# Side-chain swaps in a minibinder for an HxlR family regulator

A lone tryptophan sits beside an arginine on one of the target's helices, in a site that mixes positive charges with patches of nonpolar surface. The target is an HxlR family transcriptional regulator from Actinomycetes, possibly a single domain of it.

Target sequence: MRGQRSSYAGVACPIGRASSVVGDRWILLIMRNATLGMTRFDEFRSELGIADNILSNRLGRLVETGLLTKAAYRDESGRGRHEYRLTAAGVDLLPVLNALAAWGEAHTSPAEPAEPMRVLHSVCGHTLDARQFCENCGREAVRSEIAWLRPWHSPEPVLIADAVPEPAR

Starting minibinder, 75 residues: MEFNPDNYPDYIEKFVKAYVDKMLENGFTEFTEENVLKTMEINKAEYGDDFDVDEESILELYDFIKYIFEKRIKQ

Predicted structure:
């Protein structure tokens, strides 16, 4: 399902092409929540406060552009359901989300005072820079070692989700 | 080919169900292309730039929208 007509799809500039995929606030916020491990339509809806038609359109674009993939499952009642899981391309958005968070901390302000978001190296608790380098460990953190701390949401860091392939079928 | 809703992902079905809900909320009791396109304009008015689905995309879902609409009217 296609969103608004994009004049930047297929242009030479890669920032232009990227804007045709991620240049929508709901796309960015869905990818944030997917990075935190969210997979279900109802979870995205309740966390974002997004209308059903808008959410379904944005999830469709994420699947069509290859940032999420759907996986079927059955819930506890036996009803067929879908999860929306990060792909390899989806997980490669993480440095962009980290840079966006850093920019937001530096150049915007919350209405109520809040402790800043931190990107943590989970093995040592040290803050990672935008390139995901850990000064304490002297190396780049691997994805499985990256956590987000959002103090207004929880005092506990959350390990970011990894890309998982759909089961063969 | 005959319309088969099982060929569509869950997110398409949710979009179509919400679209039909909007049609019924606005008092459309008859399924026509005119009423489908009026509903597109109602969604644009309600959601602004967030509802950015174009006419071509809506019309690609026409048979699915019709299927759900007709099921809802029979209910």
């Amino acid at each position: 399902m296609r969103g608004q007509r994009s004049s930047y799809a297929g242009v030479a500039c890669p920032i232009g092409r990227a804007s045709s995929v991620v240049g929508d606030r709901w796309i960015l916020l869905i990818m944030r929540n997917a990075t935190l491990g969210m997979t279900r339509f109802d979870e995205f809806r309740s966390e974002l406060g997004i209308a059903d038609n808008i959410l379904s359109n944005r999830l469709g674009r994420l699947v069509e552009t290859g940032l999420l993939t759907k996986a079927a499952y059955r819930d506890e009642s036996g009803r067929g359901r879908h999860e929306y899981r990060l792909t390899a391309a989806g997980v490669d958005l993480l440095p962009v989300l980290n840079a966006l968070a850093a920019w937001g901390e530096a150049h915007t302000s919350p209405a109520e005072p809040a402790e800043p978001m931190r990107v943590l190296h989970s093995v040592c608790g040290h803050t990672l820079d935008a390139r995901q380098f850990c000064e304490n460990c002297g190396r780049e953190a691997v994805r499985s070692e990256i956590a987000w701390l959002r103090p207004w949401h929880s005092p506990e860091p959350v390990l970011i989700a990894d890309a998982v392939p759909e089961p063969a079928r | 080919m005959e319309f088969n809703p099982d060929n569509y992902p869950d997110y398409i079905e949710k979009f179509v169900k919400a679209y039909v809900d909007k049609m019924l909320e606005n008092g459309f009791t008859e399924f026509t292309e005119e009423n489908v396109l009026k509903t597109m304009e109602i969604n644009k008015a309600e959601y602004g730039d967030d509802f950015d689905v174009d006419e071509e995309s809506i019309l690609e879902l026409y048979d699915f929208i019709k299927y759900i609409f007709e099921k809802r009217i029979k209910q």

All structures and binding effects here are computed rather than measured. Each round makes one or more swaps in the best binder so far, called the reference, and is judged against it.

## Round 1: K14Y

Problem: K14, on the binder's first helix, rests against the target's F41. True or false: K14Y strengthens predicted binding.

Solution: True, predicted binding improves, and K14Y joins the reference. Y14 still meets target F41, and a ring plausibly suits that aromatic neighbor better than lysine does. Binder Y11 also trades target V63 for F41, while binder D10 gains hydrogen bonds to target H82 and Y84.

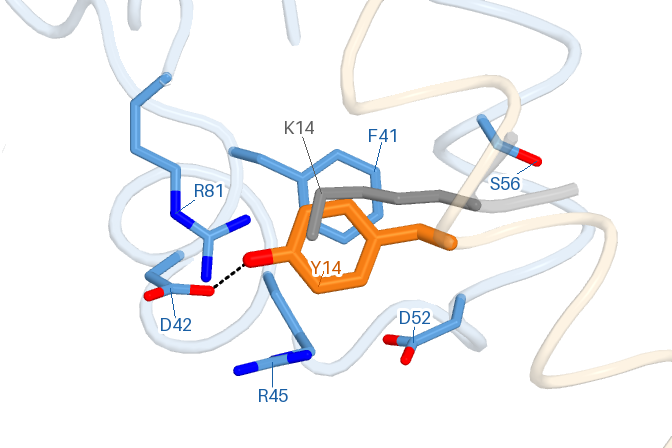
K14Y near target F41, with the old side chain gray, the new one orange and target residues blue. In every panel, a dashed line is a polar contact in that particular model; the discussion ignores those that don't recur across predictions.

## Round 2: Y11A

Problem: Binder Y11, also on helix 1, lies against target F41, S56, L59, G60 and Y84. Does Y11A tend to improve or spoil binding?

Solution: It tends to spoil it in the prediction, so Y11 stays. The variant cannot be placed reliably on the target. A methyl group is probably too small to cover the surface under the ring.

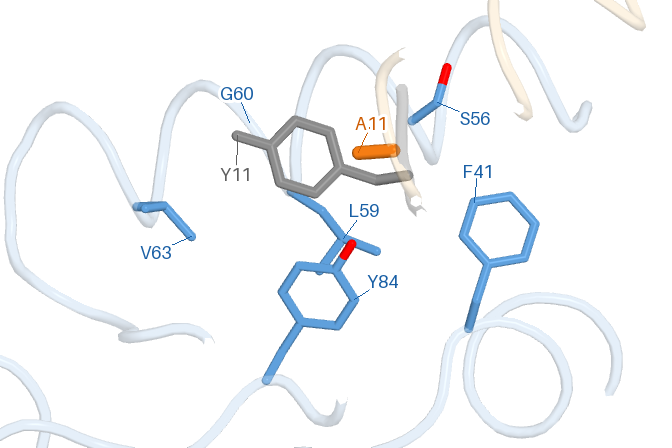
Y11A with target F41, S56, L59, G60 and Y84.

## Round 3: Y11Q, D50L, E56K and S57Y

Problem: Binder Y11 occupies the patch beside target F41, and the binder's loop residue D50 pairs with target R25 and hydrogen-bonds to W26. On binder helix 3, E56 pairs with target R2, while S57 grazes target M1 and R2. Is binding preserved, improved or reduced following Y11Q, D50L, E56K and S57Y?

Solution: Predicted binding is sharply reduced, and the set is dropped. No dependable pose emerges. Losing a ring and favorable charge pairs could explain this, but the effects cannot be separated.

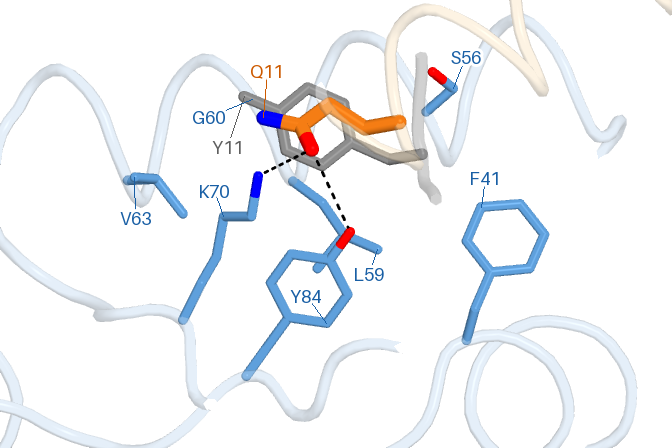
Y11Q with target F41, S56, L59 and Y84.

## Round 4: Y47L

Problem: Y47, on binder helix 2, covers target A51 and I54. Is Y47L likely to harm binding?

Solution: Yes, it is predicted to be harmful, and Y47 stays. Leucine touches only target I54 here, although binder F15 gains a backbone hydrogen bond to target S56. A broad ring may fit this surface better than a shorter, branched chain.

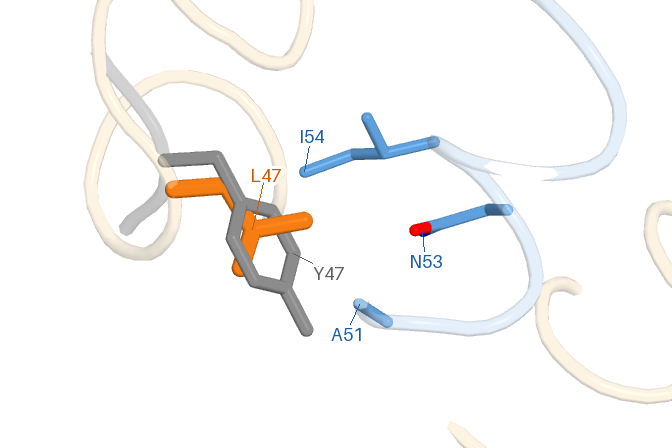
Y47L beside target A51, N53 and I54.

## Round 5: P5Y

Problem: P5, in the binder's opening loop, has no lasting contact with the target. True or false: P5Y strengthens predicted binding.

Solution: True, modelled binding improves, and P5Y is carried forward. Y5 lies against target R79, plausibly because aromatic rings pair well with arginine's flat, charged end. Binder E13 gains a salt bridge to that same arginine, binder D10 reaches target R81, and binder Y11 adds a backbone hydrogen bond to target S56.

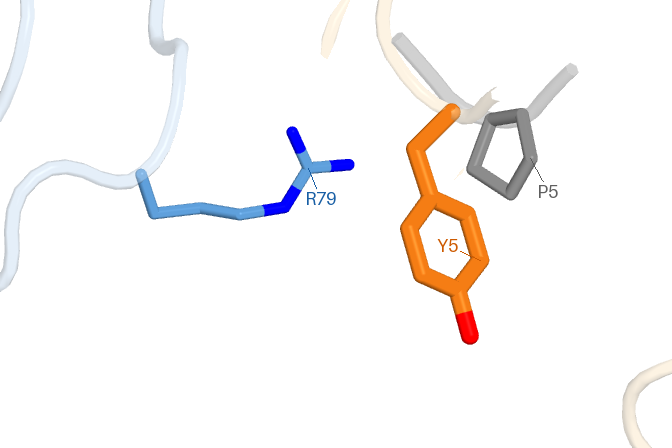
P5Y beside target R79.

## Round 6: F3I

Problem: Binder F3, in the same loop, makes no consistent target contact. Does F3I tend to improve or spoil binding?

Solution: It seems to do neither in the prediction, and the reference is unchanged. Isoleucine also finds no regular partner, which probably explains the tie.

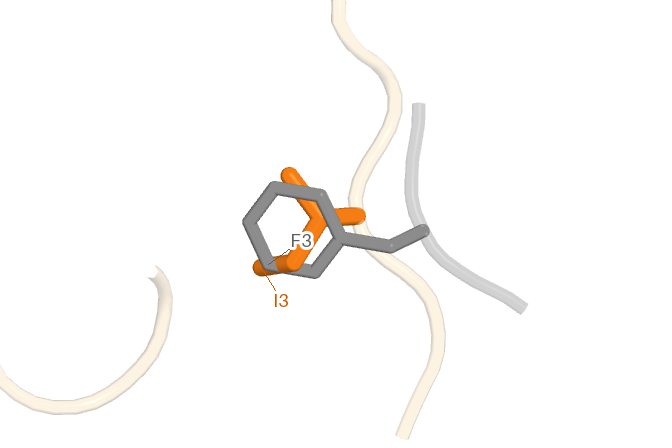
F3I, with no target residue close enough to draw.

## Round 7: F3I, E33K, M40R and V53S

Problem: The binder's F3 and its helix 2 residues E33 and M40 lack steady partners, while its loop residue V53 touches target M1 and N57. Is binding preserved, improved or reduced following F3I, E33K, M40R and V53S?

Solution: Predicted binding is improved, and all four swaps enter the reference. S53 hydrogen-bonds to target N57, while the others still lack steady contacts. A hydroxyl may suit that amide better than valine does, but no variant isolates V53S, so the credit belongs to the group.

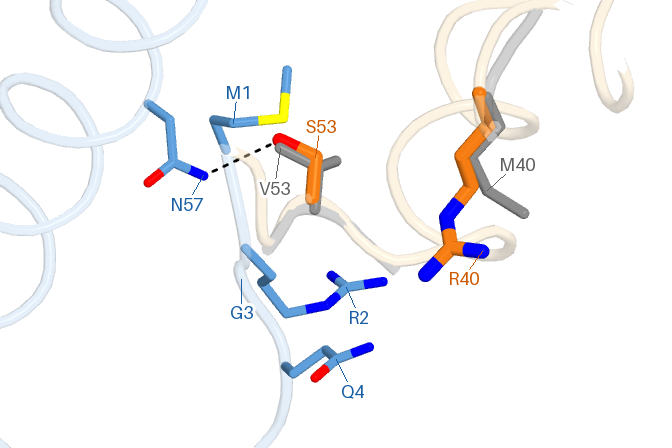
V53S and M40R, with target M1, R2, Q4 and N57.

## Round 8: D6E, Y14R, D50S and D52H

Problem: In the binder's loops, D6 pairs with target R74, D50 with target R25, and D52 with target R58 and R61. Binder Y14 meets target F41. Are D6E, Y14R, D50S and D52H together likely to harm binding?

Solution: Yes, the predicted harm is large, and none is kept. The binder takes a different pose, with its R14 hydrogen-bonded to the backbone of target E105 and its H52 against target E112 and W152. Binder S50 only brushes target E112, and binder E6 has no steady partner. The original pose may depend on the lost charge pairs, though no single swap can be blamed.

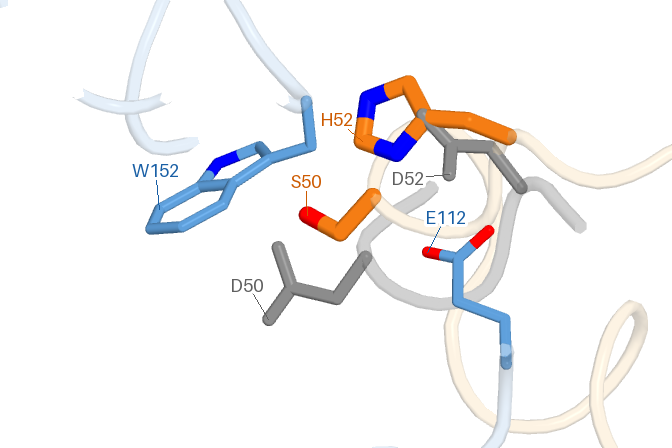
D52H and D50S in an overlay of the two binders, with target E112 and W152.

## Round 9: F15L

Problem: F15, on binder helix 1, sits against target M1, N53 and S56. True or false: F15L strengthens predicted binding.

Solution: False; computed binding gets much weaker, and F15 stays. Leucine retains only target N53. Binder Y47 gains contact with that asparagine, but binder F51 loses target N53 and I54, and binder S53 loses its hydrogen bond. The ring seems to support the neighboring loop as well as touching the target.

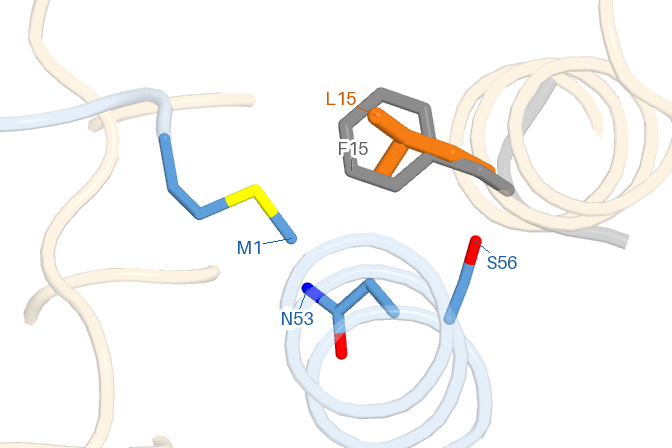
F15L with target M1, N53 and S56.

## Round 10: P9K, I12V, F15V and D54Y

Problem: Binder P9, just before helix 1, touches target K70, and binder F15 meets target M1, N53 and S56. The binder's I12 (helix 1) and D54 (loop) skim the start of the target chain. Do P9K, I12V, F15V and D54Y tend to improve or spoil binding?

Solution: They spoil predicted binding badly and are discarded. There is no trustworthy pose to inspect. Shrinking binder F15 is a reasonable suspect after round 9, but the other swaps may contribute.

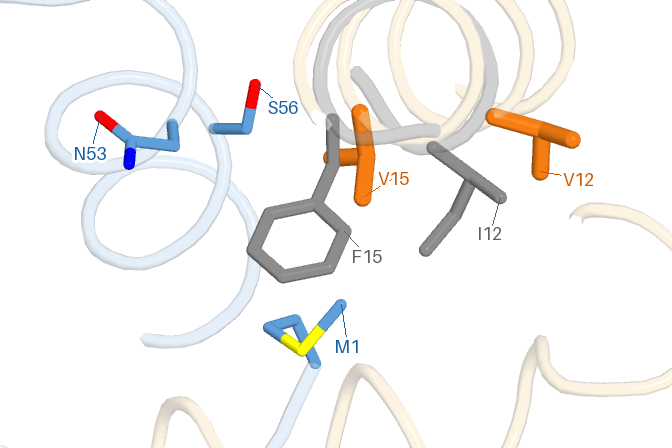
F15V and I12V overlaid on the reference, with target M1, N53 and S56.

## Round 11: E13Q

Problem: E13, on binder helix 1, forms salt bridges with target R79 and R81. Is binding preserved, improved or reduced following E13Q?

Solution: It is greatly reduced in the prediction, so E13 stays. Glutamine holds neither arginine, and binder Y5, D6 and Y11 lose target R79, R74 and F41, respectively. Since glutamine is nearly the same size as glutamate, the negative charge is probably what matters.

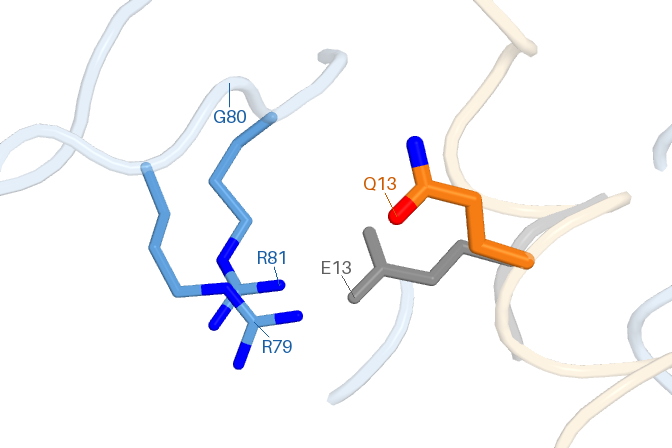
E13Q with target R79, G80 and R81.

## Round 12: E13Q, Y14R, D50P and S53N

Problem: Binder E13 and D50 pair with target arginines, binder Y14 meets target F41, and binder S53 bonds to target N57. Are E13Q, Y14R, D50P and S53N likely to harm binding?

Solution: Yes, they are predicted to be very harmful, and the reference stands. The variant's placement is uncertain. E13Q is already costly alone, and removing another acid while adding arginine probably suits this positive surface poorly.

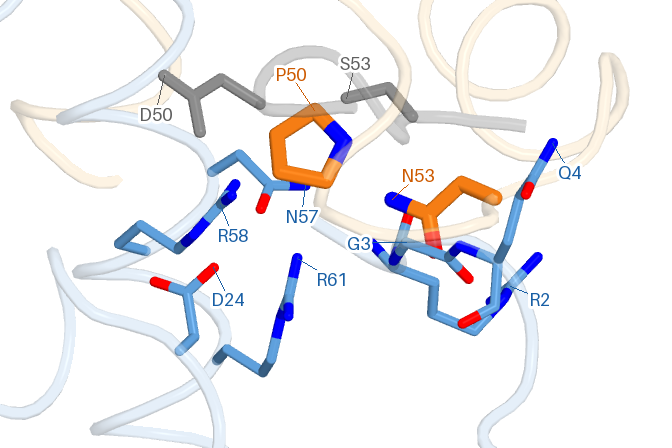
D50P and S53N overlaid on the reference, with target D24, N57, R58 and R61.

## Round 13: Y11F

Problem: Binder Y11 nestles among target F41, S56, L59, G60 and Y84. True or false: Y11F, which removes only its hydroxyl, strengthens predicted binding.

Solution: False; predicted binding gets far weaker, and tyrosine stays. F11 keeps target S56 and G60 but loses the rest, while binder Y5 and S53 lose their partners too. The hydroxyl may help seat the ring, although the contacts do not show how.

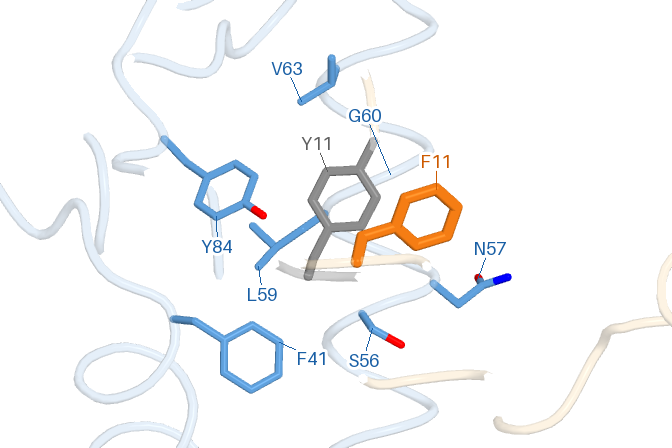
Y11F with target F41, S56, L59, G60 and Y84.

## Round 14: Y19H

Problem: Y19, on binder helix 1, has no persistent target contact. Does Y19H tend to improve or spoil binding?

Solution: It tends to improve it in the model, and Y19H joins the reference. Histidine has no steady partner either, but binder N43 gains a hydrogen bond to target N53. The effect is presumably indirect, and the contacts leave its cause unexplained.

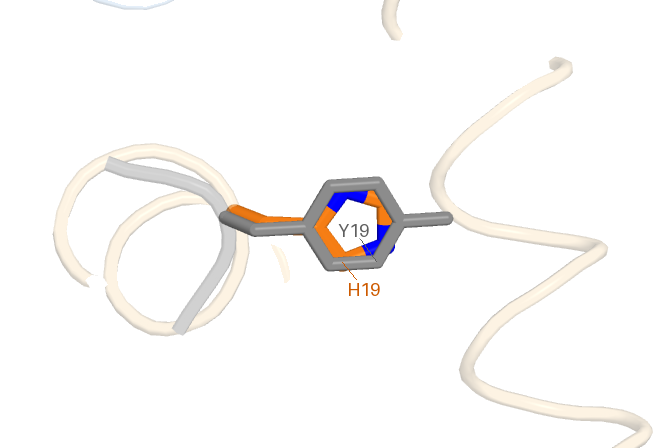
Y19H, with no target residue near enough to draw.

## Round 15: Y11M, A18T, D52Q and S53L

Problem: On binder helix 1, Y11 fills the patch by target F41 and A18 touches target N53. In the binder's loop, D52 pairs with target R58 and R61, and S53 bonds to target N57. Is binding preserved, improved or reduced following Y11M, A18T, D52Q and S53L?

Solution: Computed binding is steeply reduced, and nothing is kept. No convincing pose results. A ring, a charge and a hydrogen-bonding serine disappear together, and any of those losses could contribute.

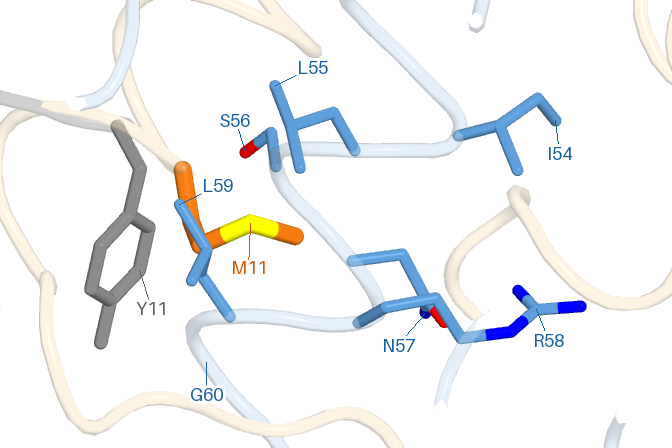
Y11M overlaid on the reference, with target S56, L59 and G60.

## Round 16: Y5R, F15I, Y47H and D54I

Problem: The binder's Y5 rests on target R79, its F15 on target N53 and S56, and its Y47 on target A51 and I54. Its D54 just brushes target R2. Are Y5R, F15I, Y47H and D54I likely to harm binding?

Solution: Yes, severe harm is predicted, and the set is rejected. The binder cannot be positioned with confidence. Replacing several large rings probably costs packing, and binder R5 may repel target R79.

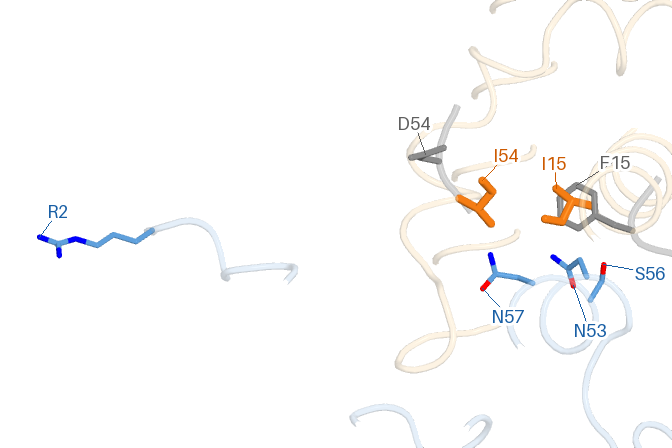
F15I and D54I with target R2, N53, S56 and N57.

## Round 17: Y47L

Problem: In the current reference, binder Y47 still covers target A51 and I54. True or false: Y47L strengthens predicted binding in this setting.

Solution: False; modelled binding gets much weaker, and Y47 stays. Leucine keeps both partners this time, but binder Y5, D6 and D10 lose target R79, R74 and R81, respectively. Losing target A51 therefore cannot explain both this result and round 4. The tyrosine may help set how the whole binder sits.

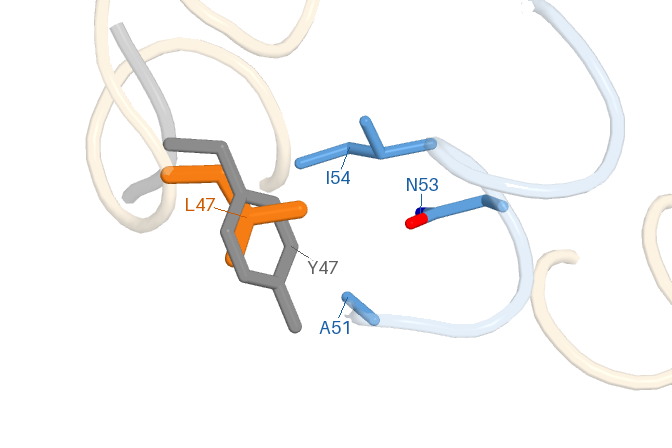
Y47L with target A51, N53 and I54.

## Round 18: F51L

Problem: The binder's loop residue F51 leans on target N53 and I54. Does F51L tend to improve or spoil binding?

Solution: It is predicted to spoil it heavily, so F51 stays. Leucine touches the same residues, but binder N43 loses its bond to target N53. Binder D50 loses its packing against target W26 and nears the like-charged target D24, while binder D52 trades target R58 for R5. The ring probably braces the loop and aims its acids.

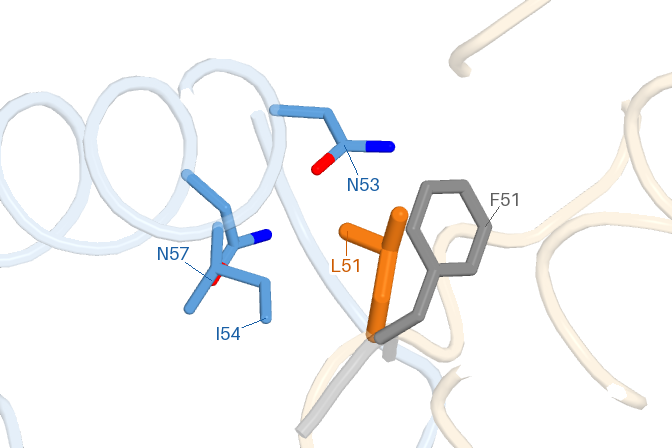
F51L with target N53, I54 and N57.

## What this target wants from a binder

The best design is the round 14 reference, carrying F3I, P5Y, K14Y, Y19H, E33K, M40R and V53S. Its predicted binding is far better than the starting design's, and its interface is modelled with confidence.

Final sequence: MEINYDNYPDYIEYFVKAHVDKMLENGFTEFTKENVLKTREINKAEYGDDFDSDEESILELYDFIKYIFEKRIKQ

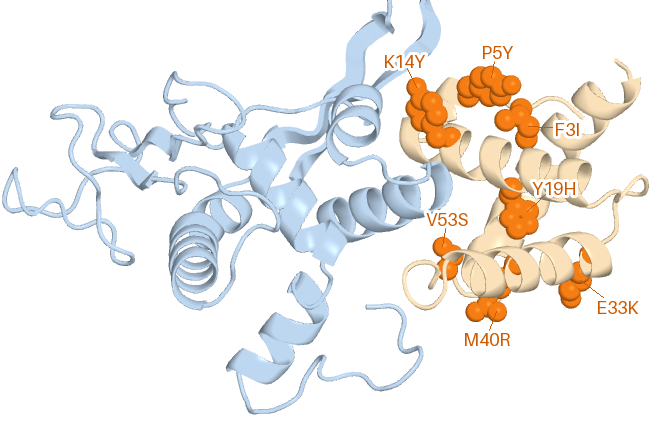
The whole final complex, with the target pale blue, the binder pale orange and side chains that differ from the start as orange spheres.

The predictions favor aromatic side chains across the interface. The binder's Y11 and Y14 meet target F41, its Y5 lies on target R79, and its F15, Y47 and F51 cover the surface around target N53 and I54.

They also favor acids facing the target's arginines. The clearest case is binder E13, opposite target R79 and R81. Binder D6, D50 and D52 make similar pairs, though they are changed only in groups. Serine at binder position 53, bonded to target N57, carries the same caveat, and histidine at 19 seems to help indirectly.

The predictions argue against neutralizing binder E13, trimming Y11 even by its hydroxyl, or putting leucine at positions 15, 47 or 51. A smaller side chain can keep its own partners while contacts elsewhere fall away, so each swap needs to be judged across the whole interface.